Designing a minibinder for the La-type domain of SRO9

The starting design is an 86-residue helical minibinder that rests its first two helices, and the loop between them, against the HTH La-type RNA-binding domain of Saccharomyces cerevisiae SRO9. Every structure and outcome described here is predicted by computation, not measured.

Target sequence: VQPVLMAINNIARQIEYYFSEENLTVDNYLRSKLSKDGFAPLSLISKFYRVVNMSFGGDTNLILAALREIVANEAATVNVAEGTLAAKEGDNVTGEA

Starting design: NPSEEKDKQGEEDMKIMAQTIVANVEKNEEVLIDYAFGILEISKTAKDKKLAKRAAEAFKLAMELFKAPDEKKEELKKEILEVVNQ

Predicted complex (target, then binder):
């Protein structure tokens, strides 16, 4: 398995974790950054320490490849739209403001 | 003043990041490292030296909290919240 493919998969899993119901229930900071529709900017997520480390210091191509894997995966738990990320409807935890 | 607005946002972010760390240290350690290092970044970018110093101290305390034994965690939680809420 290529190191780049492993990195892409790891980043995708990390992103799905951030938007999991278990994390969103307790993650006050990420919830505070959600729009009314439950979306957070990719620019926010891409600066998280774990994402930067998994992407070899913030390689945007790896992060975008991970997003493409999420979009291609019917079982994925994250919606990707226009540079933003949200939990899919089945895991709907909205940041009520 | 854009510099003051940026520091105001950074201070608010620091407070919420610290609250998130303190509330969840026993349960969800992996995401909390993101927020500790987010506070560190605020210490590096803040123009107000008092804010930068508070953020640097909060980062240090958060890293101590992550490795502290359970009996010391409550004191460290209090210290973190005191520093960010000055």
């Amino acid at each position: 398995v290529q190191p780049v493919l492993m990195a892409i998969n790891n980043i995708a899993r990390q992103i799905e974790y951030y938007f999991s119901e278990e994390n969103l229930t307790v993650d006050n900071y990420l919830r505070s950054k959600l729009s009314k529709d439950g979306f957070a900017p990719l620019s926010l997520i891409s600066k998280f320490y774990r994402v930067v480390n998994m992407s070899f210091g913030g390689d945007t191509n790896l992060i975008l490849a991970a997003l493409r894997e999420i979009v291609a995966n019917e079982a994925a738990t994250v919606n990707v739209a226009e540079g933003t990320l949200a939990a899919k409807e089945g895991d709907n935890v909205t940041g009520e403001a | 003043n854009p510099s003051e607005e940026k520091d105001k946002q950074g201070e608010e972010d620091m407070k919420i990041m610290a609250q998130t760390i303190v509330a969840n240290v026993e349960k969800n350690e992996e995401v909390l490292i993101d927020y500790a290092f987010g506070i560190l970044e605020i210490s590096k970018t803040a123009k107000d030296k008092k804010l930068a110093k508070r953020a640097a101290e909060a980062f240090k305390l958060a890293m101590e909290l992550f490795k502290a034994p359970d009996e010391k965690k409550e004191e460290l939680k209090k210290e973190i919240l005191e520093v960010v809420n000055q």

On the binder's first helix, Asp13, Ile16 and Met17 gather around target Tyr29. On its second, Val31, Asp34, Tyr35 and Phe37 meet an aromatic surface that includes target Tyr18, Phe48 and Tyr49, while binder Glu30 pairs with target Arg50. Substitutions always refer to the binder, and each design is compared with its parent, the best design so far.

Q: What does D13Q+D34V+F37Y do? Binder Asp13 touches target Tyr29 and pairs with Lys33. Binder Asp34 hydrogen-bonds to target Tyr18 and the backbone of Tyr49 and Arg50, and binder Phe37 leans on target Tyr49.

A: The design greatly underperforms the parent in silico, and its placement on the target is uncertain. Valine cannot make aspartate's side-chain hydrogen bonds and glutamine cannot form a salt bridge, so either loss may contribute.

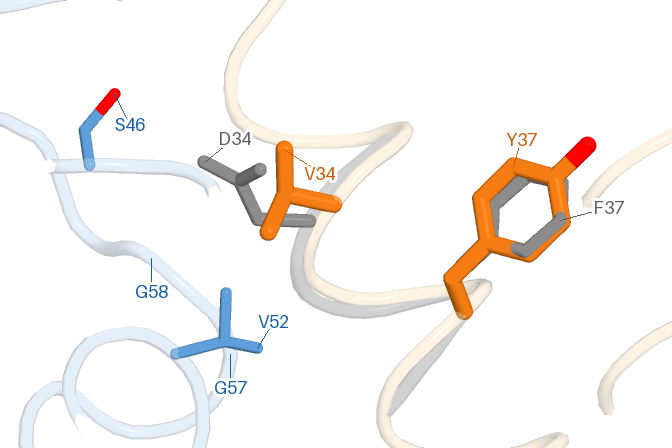
D34V and F37Y near target Ser46, Val52, Gly57 and Gly58, with the parent laid onto the new pose (old side chains gray, new ones orange, target residues blue). Only one of the repeated predictions is pictured each time, with dashes for its possible hydrogen bonds; a bond that most other predictions lack is treated as absent in the text.

Q: How does E12K+A56K+E79K fare? These positions lie on the first, third and fourth helices, without steady target contact.

A: It matches the parent in silico and is not kept. The lysines do not engage the target either, which may explain the tolerance, although binder Thr20 loses contact with target Asp27.

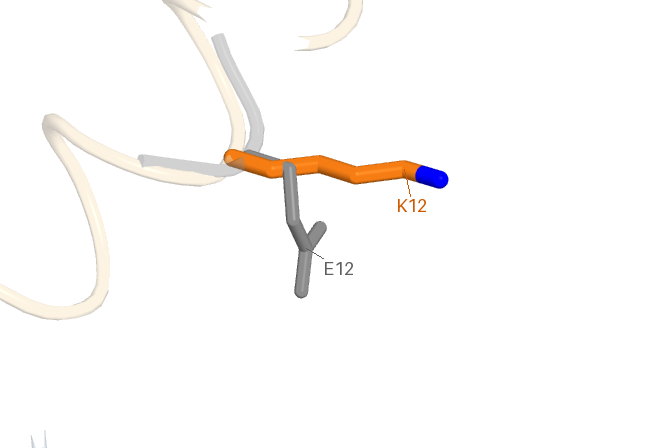
E12K, with no target residue close enough to draw.

Q: What follows from T20R+D34F? Binder Thr20, on the first helix, touches target Asp27 and Asn28 and hydrogen-bonds to the Tyr29 backbone. Binder Asp34 bonds to target Tyr18, Tyr49 and Arg50.

A: In silico, it underperforms by a wide margin, and no reliable binding arrangement emerges. Both substitutions put bulky side chains where small polar ones make hydrogen bonds, so crowding and lost bonds are plausible causes.

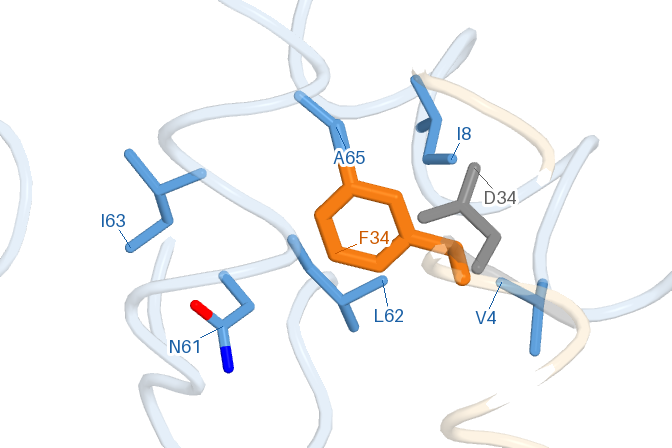
D34F near target Val4, Ile8, Asn61, Leu62, Ile63 and Ala65, with the parent laid onto the new pose.

Q: What about Q9E? Binder Gln9, on the first helix, only grazes target Lys33.

A: The computed result is level with the parent, which stays. Binder Glu9 remains at the fringe of target Lys33, probably too loosely placed for a useful charge pair. Binder Glu30 gains a hydrogen bond to target Gln14 but loses its salt bridge to Arg50, and binder Ile33 also leaves that arginine.

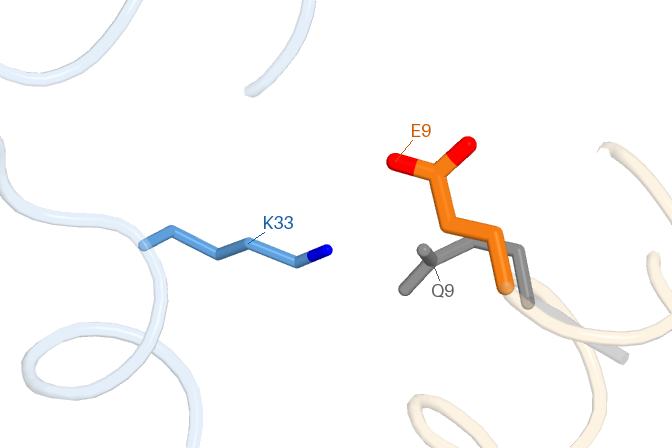
Q9E beside target Lys33.

Q: What happens with N28L+Y35I? Binder Asn28, in the loop, hydrogen-bonds to target Tyr17 and Asn23. Binder Tyr35 bonds to target Asp27 and lies against Tyr29 and Phe48.

A: This pair severely underperforms in silico, leaving the binder without a dependable pose. Isoleucine lacks tyrosine's ring and hydroxyl, and leucine lacks asparagine's amide. This design alone cannot separate those losses.

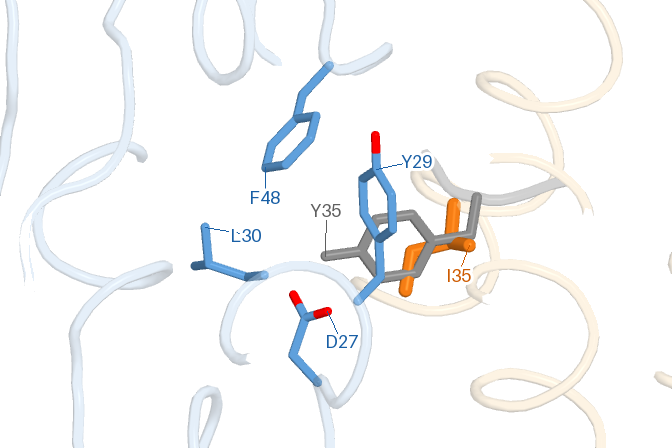
Y35I among target Asp27, Tyr29, Leu30 and Phe48.

Q: How does I16T+E30D compare? Binder Ile16 rests on target Tyr29 and Ser32, and binder Glu30 forms a salt bridge with target Arg50.

A: It performs about the same in silico and is set aside. Binder Thr16 touches target Asn28 and Tyr29, and binder Asp30 keeps the salt bridge. The smaller side chains seem to preserve the main interactions.

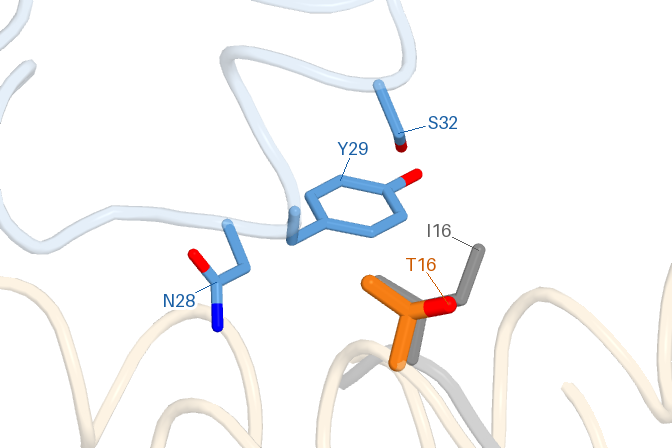
I16T near target Asn28, Tyr29 and Ser32.

Q: What does Q9E+L40K do? Binder Gln9 brushes target Lys33, while binder Leu40, on the second helix, has no consistent target partner.

A: The prediction is essentially unchanged, so the parent remains. Neither new side chain adds an interaction. Elsewhere, hydrogen bonds to target Tyr17 and Leu30 appear while some packing on Val26 and Asp27 disappears, perhaps cancelling out.

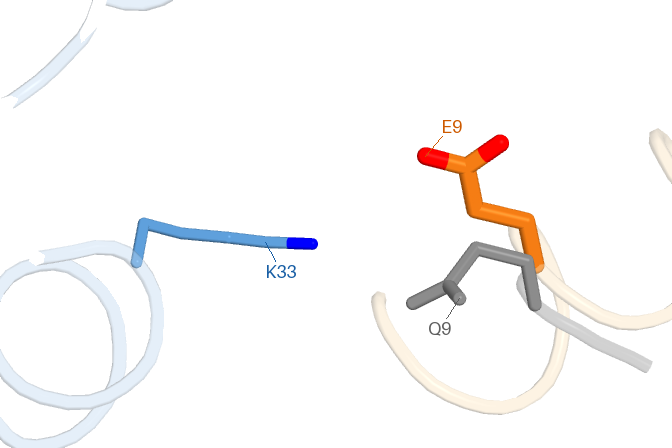
Q9E with target Lys33.

Q: What comes of M17F+N28K+V31R? Binder Met17 contacts target Tyr29, binder Asn28 bonds to target Tyr17 and Asn23, and binder Val31 sits against target Tyr18.

A: The design underperforms heavily in silico and cannot be placed with confidence. A long, charged arginine may not fit the space that valine occupies, though the other substitutions could also be responsible.

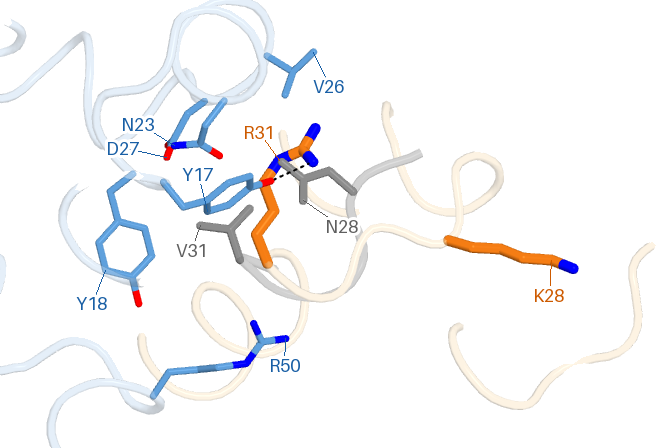
V31R and N28K near target Tyr17, Tyr18, Asn23, Val26, Asp27 and Arg50.

Q: What does N28L do alone? It replaces the loop asparagine that hydrogen-bonds to target Tyr17 and Asn23.

A: It outperforms the parent in silico and becomes the new parent. Binder Leu28 gives up those bonds and settles against target Val26, while binder Ile33 loses contact with target Arg50. Nonpolar packing may be worth more here than hydrogen bonds that compete with water. The result also points to Y35I as the damaging part of N28L+Y35I.

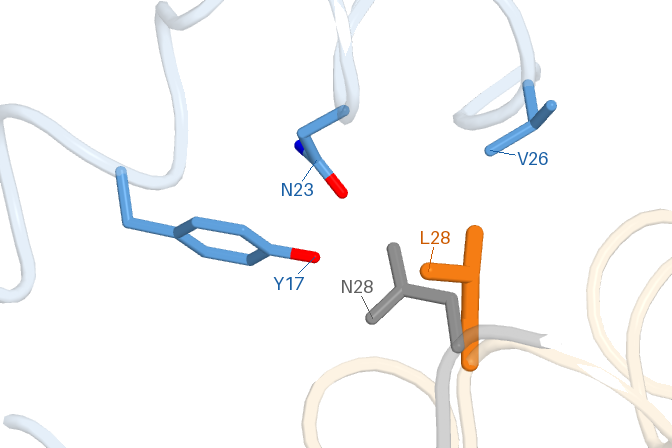
N28L beside target Tyr17, Asn23 and Val26.

Q: How does P2L+K73R fare? Binder Pro2, at the start of the first helix, and Lys73, on the fourth, make no lasting target contact.

A: It ties with the parent in silico and is not carried forward. Both new residues stay off the interface. Binder Ile16 and Thr20 lose packing on target Ser32 and Asp27, respectively, at little apparent cost.

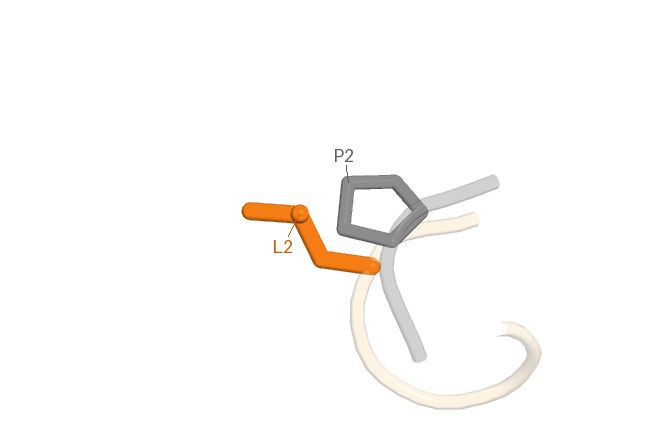
P2L, with no target residue within drawing range.

Q: And P2L alone, replacing that same proline outside the interface?

A: The computed outcome is again level, and the parent is retained. Binder Leu2 finds no target partner. Binder Leu28 picks up contact with target Asn23, and binder Ile33 with target Arg50, without evident benefit.

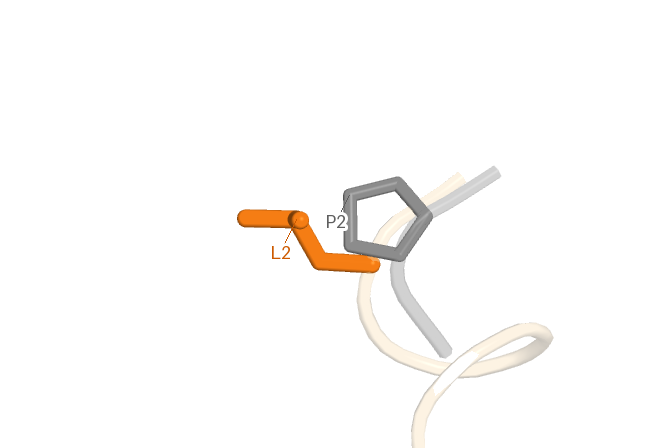
P2L, with no target residue nearby.

Q: What follows from E12K+E29P? Neither binder Glu12, on the first helix, nor binder Glu29, in the loop, steadily touches the target.

A: In silico, the design outperforms the parent, and both substitutions are kept. Binder Pro29 takes over from Leu28 against target Val26, while binder Lys12 stays free. Binder Glu30, Val31 and Ile33 gain contacts with target Tyr17, Asp27 and Arg50, respectively. Proline may stiffen the turn into the second helix, although it is not tested alone.

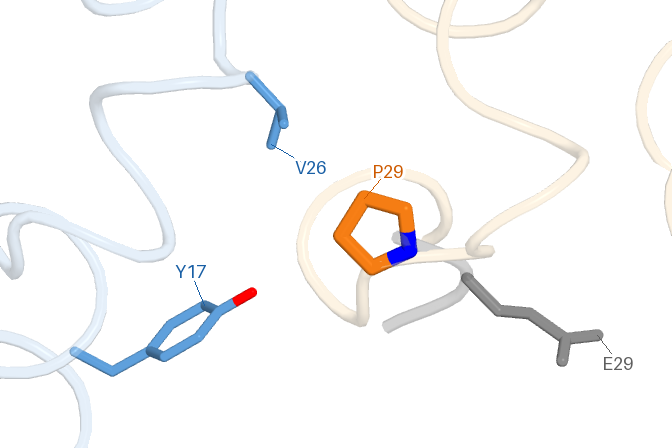
E29P near target Tyr17 and Val26, with the parent laid onto the new pose.

Q: What about P2L+K49S+E79K? These sites, on the first, third and fourth helices, all lack regular target contact.

A: This combination outperforms in silico and becomes the parent. The new residues remain off the interface, and the only gain is packing between binder Glu30 and target Arg50. The contacts do not readily explain the improvement, and no single substitution can take the credit.

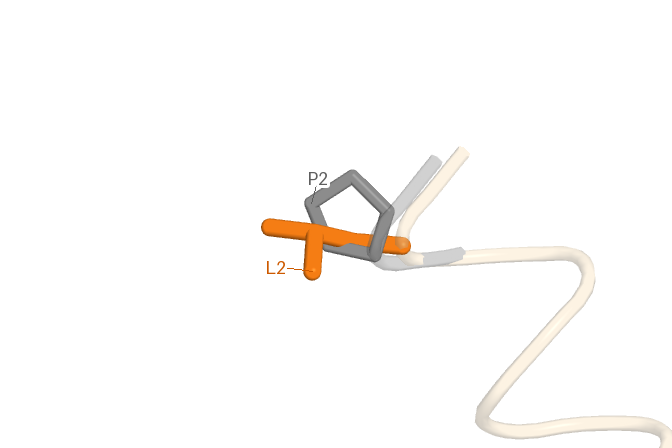
P2L, with no target residue close enough to show.

Q: What does F37H do? Binder Phe37, on the second helix, lies against target Tyr49.

A: It is on a par with the parent in silico and is not adopted. Binder His37 still meets target Tyr49, suggesting that another flat ring can serve here, despite some shifts in packing elsewhere.

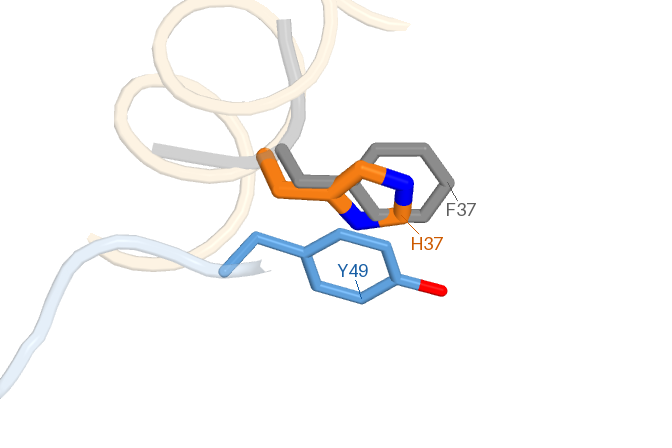
F37H beside target Tyr49.

Q: How does T20P+E30D compare? Binder Thr20 touches target Asp27 and bonds to the Tyr29 backbone. Binder Glu30 now hydrogen-bonds to target Gln14 and Tyr17, as well as pairing with Arg50.

A: It underperforms drastically in silico, with no trustworthy docking position. E30D is tolerated alongside I16T in an earlier parent, so suspicion falls on proline, which removes a hydroxyl and tends to disrupt the middle of a helix.

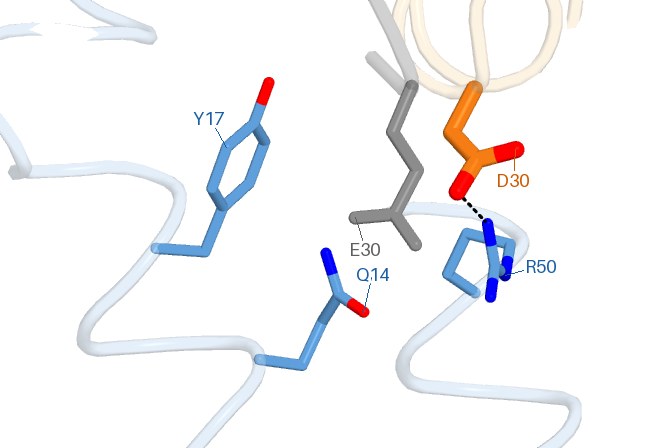
E30D near target Gln14, Tyr17 and Arg50.

Q: What happens with Q9E+I16D+E30D? Binder Gln9 skims target Lys33, binder Ile16 rests on target Tyr29, and binder Glu30 engages target Gln14, Tyr17 and Arg50.

A: The design underperforms the parent in silico. Binder Glu9 makes no steady contact, binder Asp16 still touches target Tyr29, and binder Asp30 keeps the salt bridge but loses target Gln14. Binder Lys6 also comes near the like-charged target Lys47. That repulsion, the lost bond or a carboxylate against an aromatic ring could each contribute.

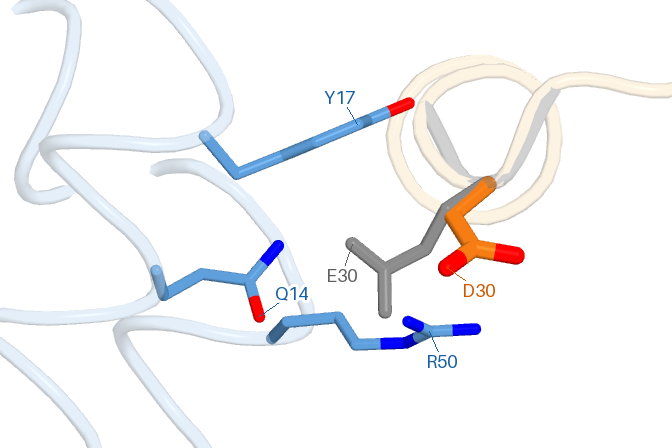
E30D with target Gln14, Tyr17 and Arg50.

Q: What comes of E30N+V31T? Binder Glu30 supplies the salt bridge to target Arg50, and binder Val31 now nestles among target Tyr17, Tyr18, Asn23 and Asp27.

A: In silico, this pair underperforms. Binder Asn30 keeps the bond to target Gln14 but has no charge for the salt bridge. Binder Thr31 bonds to target Asn23 and loses the backbone bond to Tyr17. The new polar contacts probably do not repay the loss of charge and nonpolar surface.

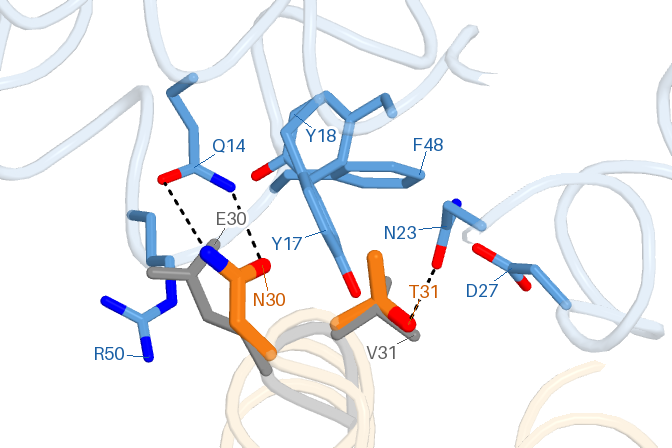
V31T and E30N among target Gln14, Tyr17, Tyr18, Asn23, Asp27, Phe48 and Arg50.

Q: How does E30F+V31T+F37Y fare? Binder Glu30 bonds to target Gln14, Tyr17 and Arg50, binder Val31 tucks against target Tyr17 and Tyr18, and binder Phe37 meets target Tyr49.

A: It underperforms by a large margin in silico. Binder Phe30 lies against target Tyr17 and Arg50 but makes none of glutamate's polar bonds. Binder Thr31 again bonds to target Asn23, and binder Tyr37 stays on target Tyr49. The losses at position 30 are a likely, though not isolated, cause.

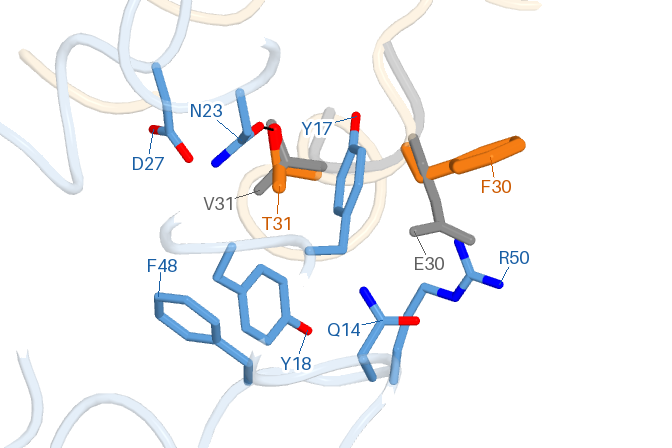
V31T and E30F among target Gln14, Tyr17, Tyr18, Asn23, Asp27, Phe48 and Arg50.

Q: What does M17Y+F37E do? Binder Met17 and Phe37 lean on target Tyr29 and Tyr49, respectively.

A: The design greatly underperforms in silico, and its position on the target is unresolved. Tyrosine may be too rigid and wide for methionine's place, or glutamate may be a poor partner for the target's ring.

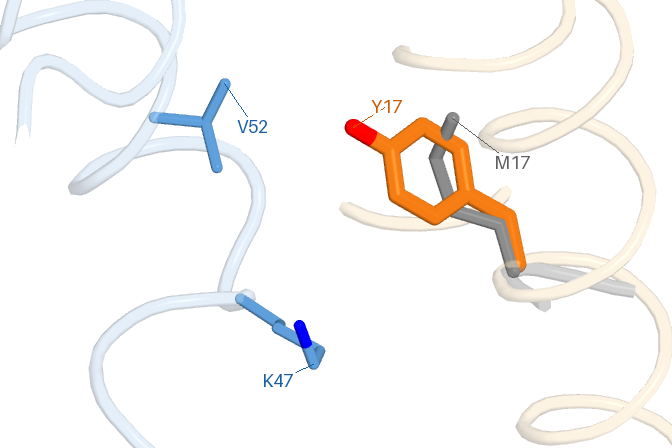
M17Y near target Lys47 and Val52, with the parent laid onto the new pose.

The best design overall carries P2L+E12K+N28L+E29P+K49S+E79K. It far outperforms the starting design in silico, and its interface is predicted with confidence.

Final design: NLSEEKDKQGEKDMKIMAQTIVANVEKLPEVLIDYAFGILEISKTAKDSKLAKRAAEAFKLAMELFKAPDEKKEELKKKILEVVNQ

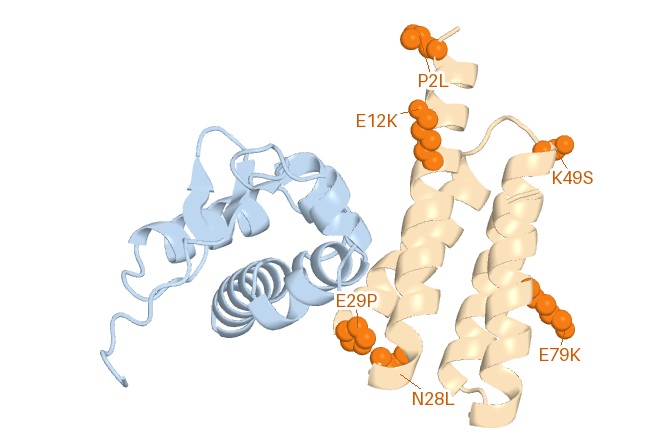
The whole final complex, with the target pale blue, the binder pale orange and side chains that differ from the start as orange spheres.

The predictions favor a binder that covers this target's tyrosines while satisfying the polar groups beside them. On the first helix, that means binder Asp13 pairing with target Lys33, uncharged side chains at 16 and 17 against target Tyr29, and small polar residues at 20 and 24 bonding to the target backbone. In the loop, they favor leucine over asparagine at 28, and the best design places binder Pro29 against target Val26.

On the second helix, the predictions favor an acid at 30 for target Arg50, a compact nonpolar residue at 31, and aspartate at 34 for target Tyr18 and the nearby backbone. Position 35 suits tyrosine, which both packs and bonds to target Asp27, and position 37 suits phenylalanine or histidine against target Tyr49. The warnings come from combined substitutions and are less certain: avoid proline or arginine at 20, loss of the acids at 30 and 34, polar or charged residues at 31, isoleucine at 35, and acids at 16 or 37, where the binder meets the target's aromatic rings.